# Antibody Fv variants against UPF0342 protein ABC1519

A helical glutamine sits at the centre of this site on UPF0342 protein ABC1519 from Shouchella clausii, touched by every heavy-chain CDR of the starting antibody. The surface around it mixes charged and nonpolar side chains. All structures here are modelled, and every verdict on binding is a prediction drawn from them, with nothing measured.

Target sequence: MSNAYDKAHELKEALAETQEFKSLYDLHRQIDADDIAKKMLENFRKLQLDLQQKQMQGVQISEEEAQQAQQQFELVSQHELISKLMDAEQRLSVIITDLNKIITEPLERIYGEPPQEQ

Starting Fv: VH: QVQLQQSGPRLVRPSQTLSLTCAISGDSRTFFAATQSWIRQSPSRGLEWLGRTYYGFNWRNDYAVSVKSRITVNPDTSRNQFTLQLNSVTPEDTALYYCARIEFELEDGELRQKHYWGQGTLVTVSS VL: QSALTQPASVSGSPGQSITISCTGTSSDIGGSDEVNWYQQHPDKAPKVLLYEVSKRPSGVSSRFSGSKSGNTASLTISGLQAEDQADYHCSSYTSNGKYVFGGGTKLTVL

Co-folded model of the target and the binder:
Amino acid sequence: MSNAYDKAHELKEALAETQEFKSLYDLHRQIDADDIAKKMLENFRKLQLDLQQKQMQGVQISEEEAQQAQQQFELVSQHELISKLMDAEQRLSVIITDLNKIITEPLERIYGEPPQEQ
Amino acid sequence: QVQLQQSGPRLVRPSQTLSLTCAISGDSRTFFAATQSWIRQSPSRGLEWLGRTYYGFNWRNDYAVSVKSRITVNPDTSRNQFTLQLNSVTPEDTALYYCARIEFELEDGELRQKHYWGQGTLVTVSS
Amino acid sequence: QSALTQPASVSGSPGQSITISCTGTSSDIGGSDEVNWYQQHPDKAPKVLLYEVSKRPSGVSSRFSGSKSGNTASLTISGLQAEDQADYHCSSYTSNGKYVFGGGTKLTVL
Repeated sequence: MSNAYDKAHELKEALAETQEFKSLYDLHRQIDADDIAKKMLENFRKLQLDLQQKQMQGVQISEEEAQQAQQQFELVSQHELISKLMDAEQRLSVIITDLNKIITEPLERIYGEPPQEQ
Repeated sequence: QVQLQQSGPRLVRPSQTLSLTCAISGDSRTFFAATQSWIRQSPSRGLEWLGRTYYGFNWRNDYAVSVKSRITVNPDTSRNQFTLQLNSVTPEDTALYYCARIEFELEDGELRQKHYWGQGTLVTVSS
Repeated sequence: QSALTQPASVSGSPGQSITISCTGTSSDIGGSDEVNWYQQHPDKAPKVLLYEVSKRPSGVSSRFSGSKSGNTASLTISGLQAEDQADYHCSSYTSNGKYVFGGGTKLTVL
């Protein structure tokens, strides 16, 4: 008899076999092998994580911090490997969004559909 | 059948802000599975991409270099619409403005695209 | 100026095939996975014919096909019909993260 956790592990394995996941994985491998790209991506991700932590702690993000994050995004996205990574992230995020909706569908029958995040 | 309906002023004075809205109707996908874009067209420059907003594990705004100091594109998921703001306009911003949307759907193991365009809004920047 | 080069005009007779080229640099076309083609009739919004070089959305005739070789993408229209008379635009999401359009091609069906 399968339980929800056994099925979730099967879903994990199926997700890893998608072209969208494989593309993202391969791009990370290429970036890790390129010292300049690796450093650019690491610096960008550190900035993003710092801003996420402030939001989770209730600390207000200033307009200046938001503008700095946008400028950093624009800088790193000009790099060929990082630009391709950004595209792969969008494509995989579509799949993740669809999977989350499937998983939460039983709750939506009880509580209704949640509003879209702004 | 998704439809994009544009609204906004057709005449804007120099130095002011151009604001346009694109309303999405029909059986549309979530903004998490779509890209919202603005494109303009003029006889002198042809088609010109201005910017987009999309989700890729975080919200992202990607703007053309020519306008990035003046442009903001915002999703408004609660109203199922998205907007363009272009600050400090000049007569060179006179153009036919289009909103566009790409929706992604997984079909037979392939992530496919459906493309939608608004009807266009001719915006004149003049005194 | 357009980053992508298209011929200003092409013409063909009904039933013939024609090809419209779209040429850029290696970053504009050669390294791009997202080259699109649009058809635009007078006073209408553009309509996508092909995305990702050669993929047709539902509802687009199989008479439209696309390819890419080196730094040139091509749109081929087979079995020309009178309603194919329109402007045709290419676009690319370049390998360095920019969206660019070609200058457009006016197709005349003779």

Residues are numbered sequentially along each chain, without an antibody numbering scheme, and the central glutamine is target Gln90. Each mutant is made from and compared with the baseline, the best design up to that point.

1. With lysine in place of light-chain Tyr93, the binder is predicted to hold the target more tightly than the starting design does. The CDR-L3 tyrosine only grazes target Ser83, whereas the lysine lies against target Asp87 and forms a salt bridge with it. Elsewhere, heavy-chain Trp59 gains contact with target Gln118, and light-chain Glu34 loses its salt bridge to target Arg91. The new charge pair is the likely source of the gain, and this mutant becomes the baseline.

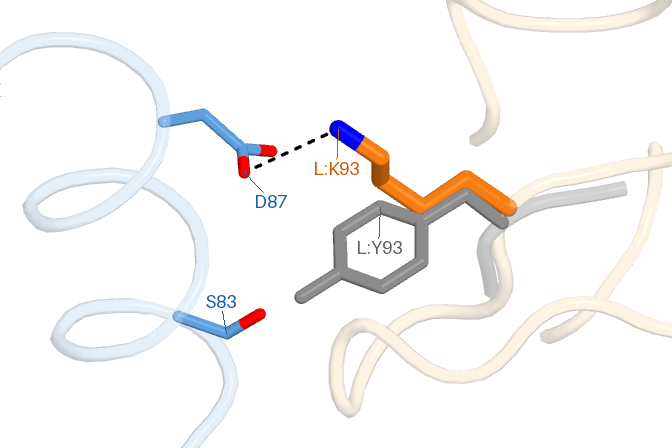
Lysine (orange, the new side chain) in place of light-chain Tyr93 (gray, the old one), with target Ser83 and Asp87 in blue. These views use one predicted model apiece and draw its polar contacts as dashes; the text goes by what most predictions agree on, which may be fewer bonds.

2. For the mutant with asparagine in place of heavy-chain Thr30, predicted binding is about the same. This CDR-H1 position goes from brushing target Thr97 and Gln116 to resting against Gln116. Heavy-chain Phe32 also reaches that glutamine, but heavy-chain Ala33 and Tyr55 let go of target Val94 and Ser93, respectively. Gains and losses appear to cancel, and the baseline stands.

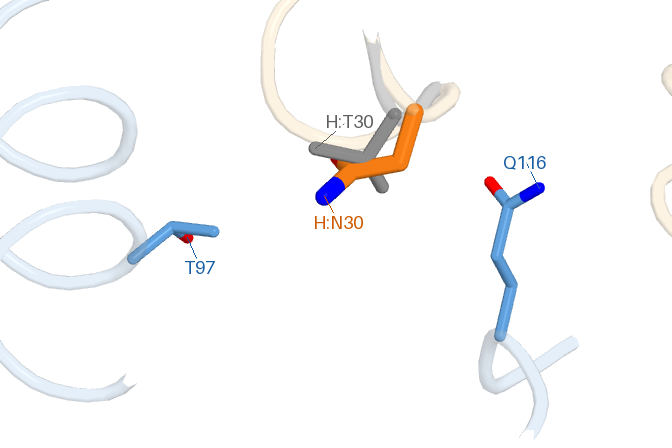
Asparagine in place of heavy-chain Thr30, with target Thr97 and Gln116.

3. Here asparagine in place of heavy-chain Arg29, leucine in place of heavy-chain Gly56 and tyrosine in place of light-chain Lys93 together lower predicted binding sharply. In the baseline, the arginine pairs with target Asp98, the lysine pairs with target Asp87, and the CDR-H2 glycine skims target Glu89, Gln90 and Ser93. The mutant cannot be placed reliably on the target, so its contacts are unknown. Lost charge pairs and crowding at the glycine are plausible causes that this combination cannot separate. None of the substitutions is kept.

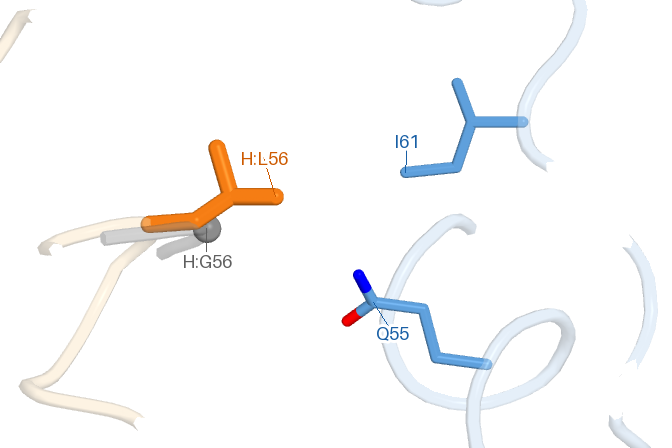
Leucine in place of heavy-chain Gly56, with the old binder laid onto the new pose and target Gln55 and Ile61 drawn.

4. With isoleucine in place of heavy-chain Leu111, the binder is expected to grip about as tightly as the baseline. The CDR-H3 leucine leans on target Arg91, and the isoleucine keeps that contact while adding target Val94. Contacts also shift in CDR-H1, where heavy-chain Phe32 leaves target Thr97 and Glu117. Either aliphatic side chain seems to serve, and leucine stays.

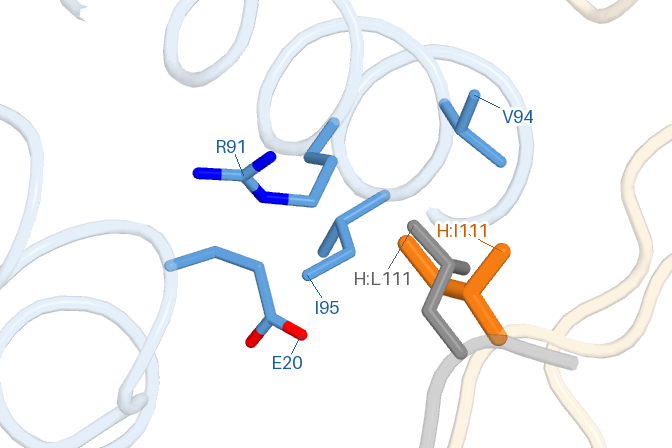
Isoleucine in place of heavy-chain Leu111, with target Glu20, Arg91, Val94 and Ile95.

5. For the mutant with tyrosine in place of heavy-chain Phe31, the modelled interface probably binds worse. Both residues make the same backbone hydrogen bond from CDR-H1 to target Gln116, so the local contacts do not explain a decline. Farther away, light-chain Glu52 loses its salt bridge to target Arg91, which may outweigh new contacts between heavy-chain Tyr55 and target Gln118. Phenylalanine is retained.

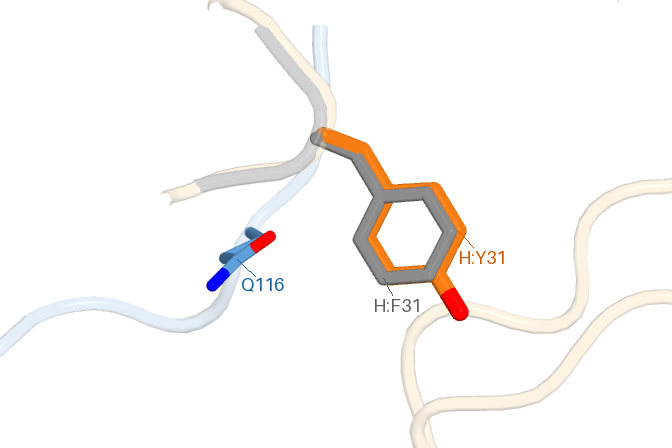
Tyrosine in place of heavy-chain Phe31, with target Gln116.

6. Here leucine in place of heavy-chain Arg52 lowers predicted binding. The CDR-H2 arginine makes only glancing contact with target Asp87 and Gln90, and the leucine makes none that persists. In the same loop, heavy-chain Tyr55 loses target Ser93 and heavy-chain Phe57 loses target Ile96. The arginine may support the loop's shape or supply useful positive charge near the aspartate, and it remains in the baseline.

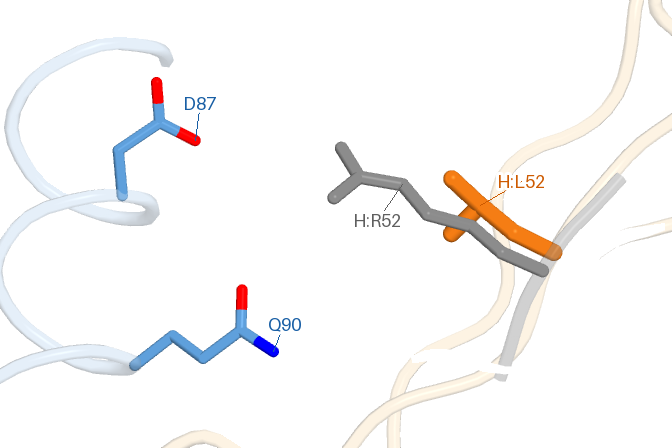
Leucine in place of heavy-chain Arg52, with target Asp87 and Gln90.

7. With lysine in place of heavy-chain Arg29, phenylalanine in place of heavy-chain Ala33 and leucine in place of heavy-chain Asn61, the binder is predicted to hold far more loosely than the baseline. The original residues provide, in order, a salt bridge to target Asp98, contact with target Val94 and a backbone hydrogen bond to target Gln70. The mutant's position on the target is too uncertain to show what replaces them. A bulky ring might fit poorly where the alanine sits, but no single substitution can be blamed, and all are dropped.

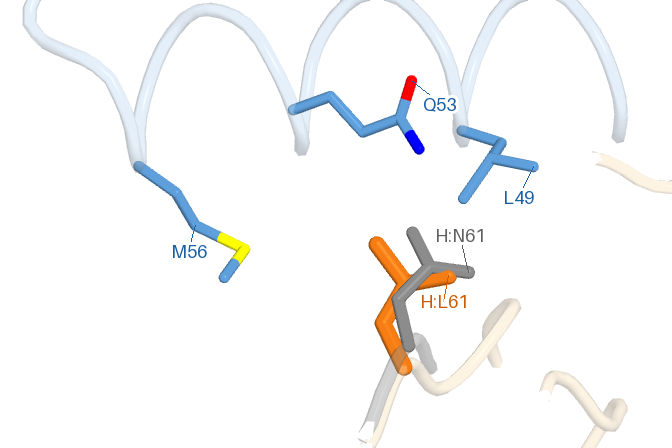
Leucine in place of heavy-chain Asn61, with the old binder laid onto the new pose and target Leu49, Gln53 and Met56 drawn.

8. For the mutant with glutamine in place of heavy-chain Trp59, glutamate in place of heavy-chain Leu111 and glutamine in place of light-chain Glu52, computed binding is far worse. The CDR-H2 tryptophan lies against target Gln118 and hydrogen-bonds to its backbone, while the original CDR-L2 glutamate pairs with target Arg91. Neither glutamine keeps a lasting contact. The new CDR-H3 glutamate scarcely reaches target Arg91 despite their opposite charges, and heavy-chain Thr35 loses its hydrogen bond to target Gln90. Any of these losses could contribute, and the baseline is unchanged.

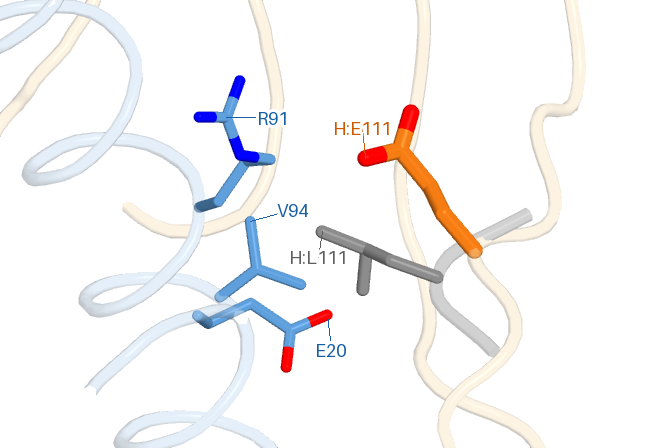
Glutamate in place of heavy-chain Leu111, with target Glu20, Arg91 and Val94.

9. Here histidine in place of light-chain Ser95 keeps predicted binding steady. Both residues sit against target Glu80 from CDR-L3, although the histidine lacks the serine's backbone hydrogen bond to target Ser83. The position seems to accept a larger side chain without profiting from it, so serine stays.

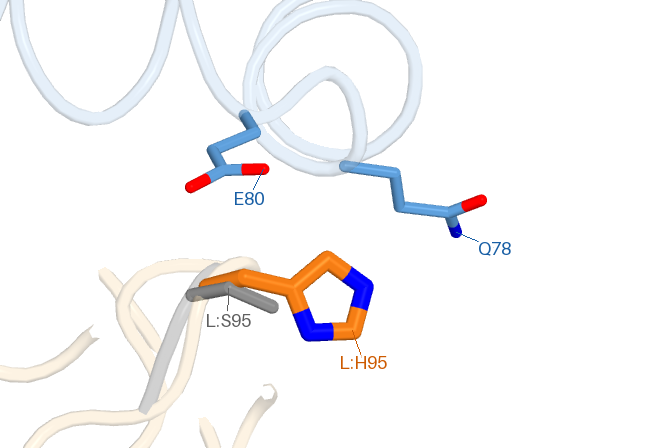
Histidine in place of light-chain Ser95, with target Gln78 and Glu80.

10. With leucine in place of heavy-chain Asn58, the modelled binder holds the target more loosely than the baseline does. The CDR-H2 asparagine hydrogen-bonds to target Gln48, whereas the nonpolar leucine can only rest against it. Nearby, heavy-chain Phe57 loses target Ile96, and heavy-chain Arg60 sits less snugly against target Glu89. A polar partner appears to suit the glutamine's amide better, and asparagine is kept.

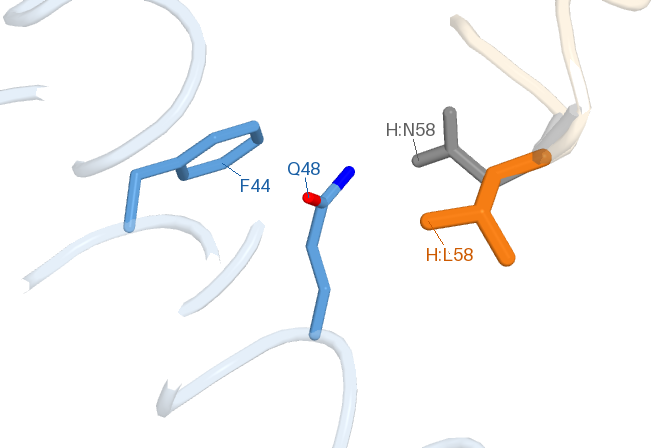
Leucine in place of heavy-chain Asn58, with target Phe44 and Gln48.

11. For the mutant with leucine in place of light-chain Lys93, the interface is predicted to bind worse. The salt bridge to target Asp87 gives way to a faint contact, and heavy-chain Tyr55 loses target Ser93. Light-chain Glu34 regains its salt bridge to target Arg91, evidently without making up the difference. Since both leucine and tyrosine rank below lysine, positive charge is probably what matters here. Lysine stays.

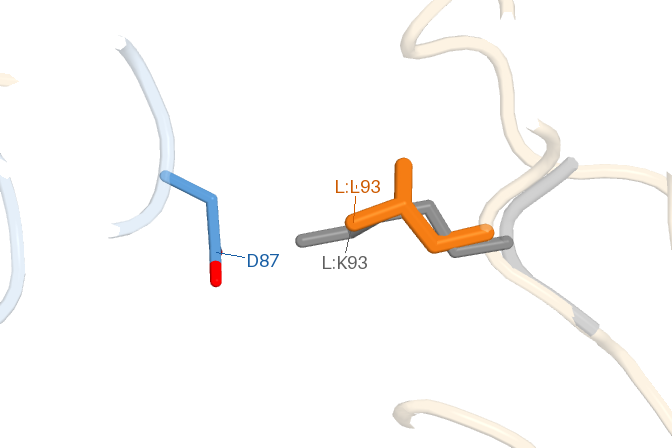
Leucine in place of light-chain Lys93, with target Asp87.

12. Here lysine in place of heavy-chain Arg29, phenylalanine in place of heavy-chain Thr30 and serine in place of heavy-chain Phe104 lower computed binding. The lysine preserves the salt bridge to target Asp98, and the new phenylalanine meets target Gln116 more fully than the threonine does. In CDR-H3, the original ring covers target Gln90 and Val94, but the serine reaches only the valine. Losing that cover is a plausible cause, though it is not tested alone and heavy-chain Trp59 also loses its packing against target Gln118. The baseline stands.

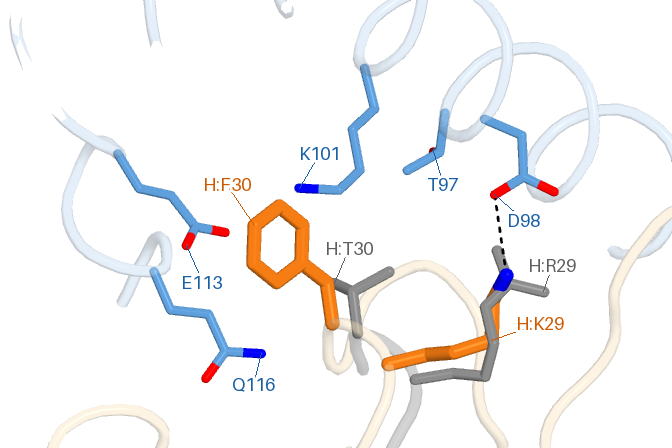
Phenylalanine in place of heavy-chain Thr30 and lysine in place of heavy-chain Arg29, with target Thr97, Asp98, Lys101, Glu113 and Gln116.

13. With leucine in place of heavy-chain Phe32, lysine in place of heavy-chain Ala33 and valine in place of heavy-chain Leu106, the binder is predicted to hold on more tightly than the baseline. The new CDR-H1 leucine keeps the ring's contacts with target Thr97 and Glu117. Where the alanine meets only target Val94, the lysine stretches along Val94, Thr97 and Asp98, taking over the salt bridge to that aspartate from heavy-chain Arg29. The CDR-H3 valine brushes target Ile95 and Asp98, where its predecessor has no stable contact. The lysine's blend of packing and charge may explain the gain, but no mutant isolates it. All three substitutions enter the baseline.

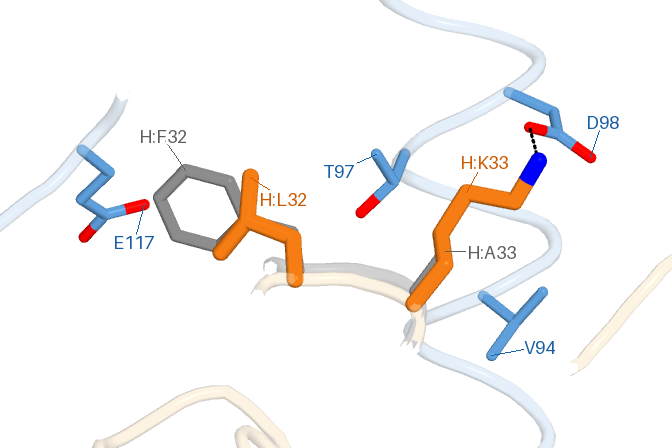
Leucine in place of heavy-chain Phe32 and lysine in place of heavy-chain Ala33, with target Val94, Thr97, Asp98 and Glu117.

14. For the mutant with serine in place of light-chain Gly31, the modelled interface binds slightly better. The CDR-L1 glycine has no lasting contact, while the serine makes a backbone hydrogen bond to target Lys84. Serine is less flexible and may steady the loop in a suitable shape, although glycine makes the same bond in mutant 11. The substitution is carried forward.

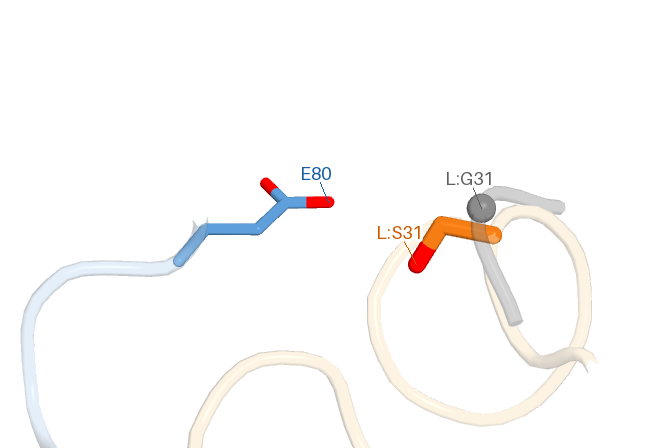
Serine in place of light-chain Gly31, with target Glu80.

Mutant 14 is the best design overall, with a confidently modelled interface and far better predicted binding than the start. It differs from the start by heavy-chain Leu32, Lys33 and Val106 and light-chain Ser31 and Lys93.

Final Fv: VH: QVQLQQSGPRLVRPSQTLSLTCAISGDSRTFLKATQSWIRQSPSRGLEWLGRTYYGFNWRNDYAVSVKSRITVNPDTSRNQFTLQLNSVTPEDTALYYCARIEFEVEDGELRQKHYWGQGTLVTVSS VL: QSALTQPASVSGSPGQSITISCTGTSSDIGSSDEVNWYQQHPDKAPKVLLYEVSKRPSGVSSRFSGSKSGNTASLTISGLQAEDQADYHCSSKTSNGKYVFGGGTKLTVL

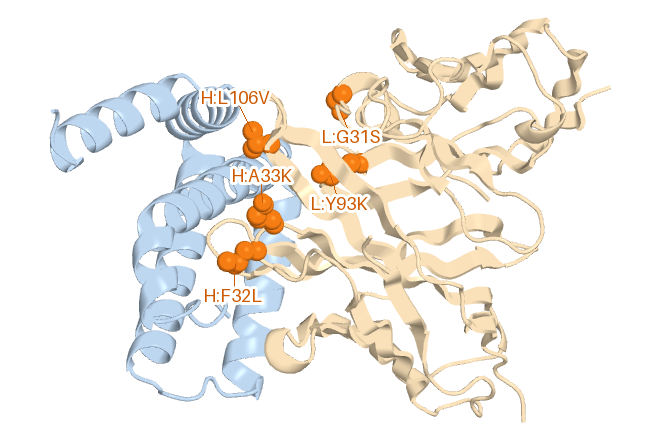
The whole final complex, with the target in pale blue, the binder in pale orange and the side chains that differ from the start as orange spheres.

The predictions favor a binder that answers the charges along the target's helical face. The clearest case is lysine at light-chain position 93, opposite target Asp87. Heavy-chain Lys33 pairs with target Asp98, heavy-chain Arg60 with target Glu89 and light-chain Glu52 with target Arg91, though none of these is tested alone.

Between the charges, the favored design uses aromatic and aliphatic side chains. Heavy-chain Phe57 lies over target Leu92 and Ile96, heavy-chain Phe104 covers target Gln90 and Val94, and heavy-chain Trp59 meets target Gln118. Either leucine or isoleucine suits heavy-chain position 111, beside target Arg91. Target Gln48 and Gln90 take hydrogen bonds from polar partners, heavy-chain Asn58 and Thr35.

The predictions argue against leucine at heavy-chain positions 52 and 58, an uncharged residue at light-chain position 93 and, less firmly, tyrosine at heavy-chain position 31. They also counsel against giving up several established contacts at once, since each of the steepest declines comes from a mutant that alters several interface residues together.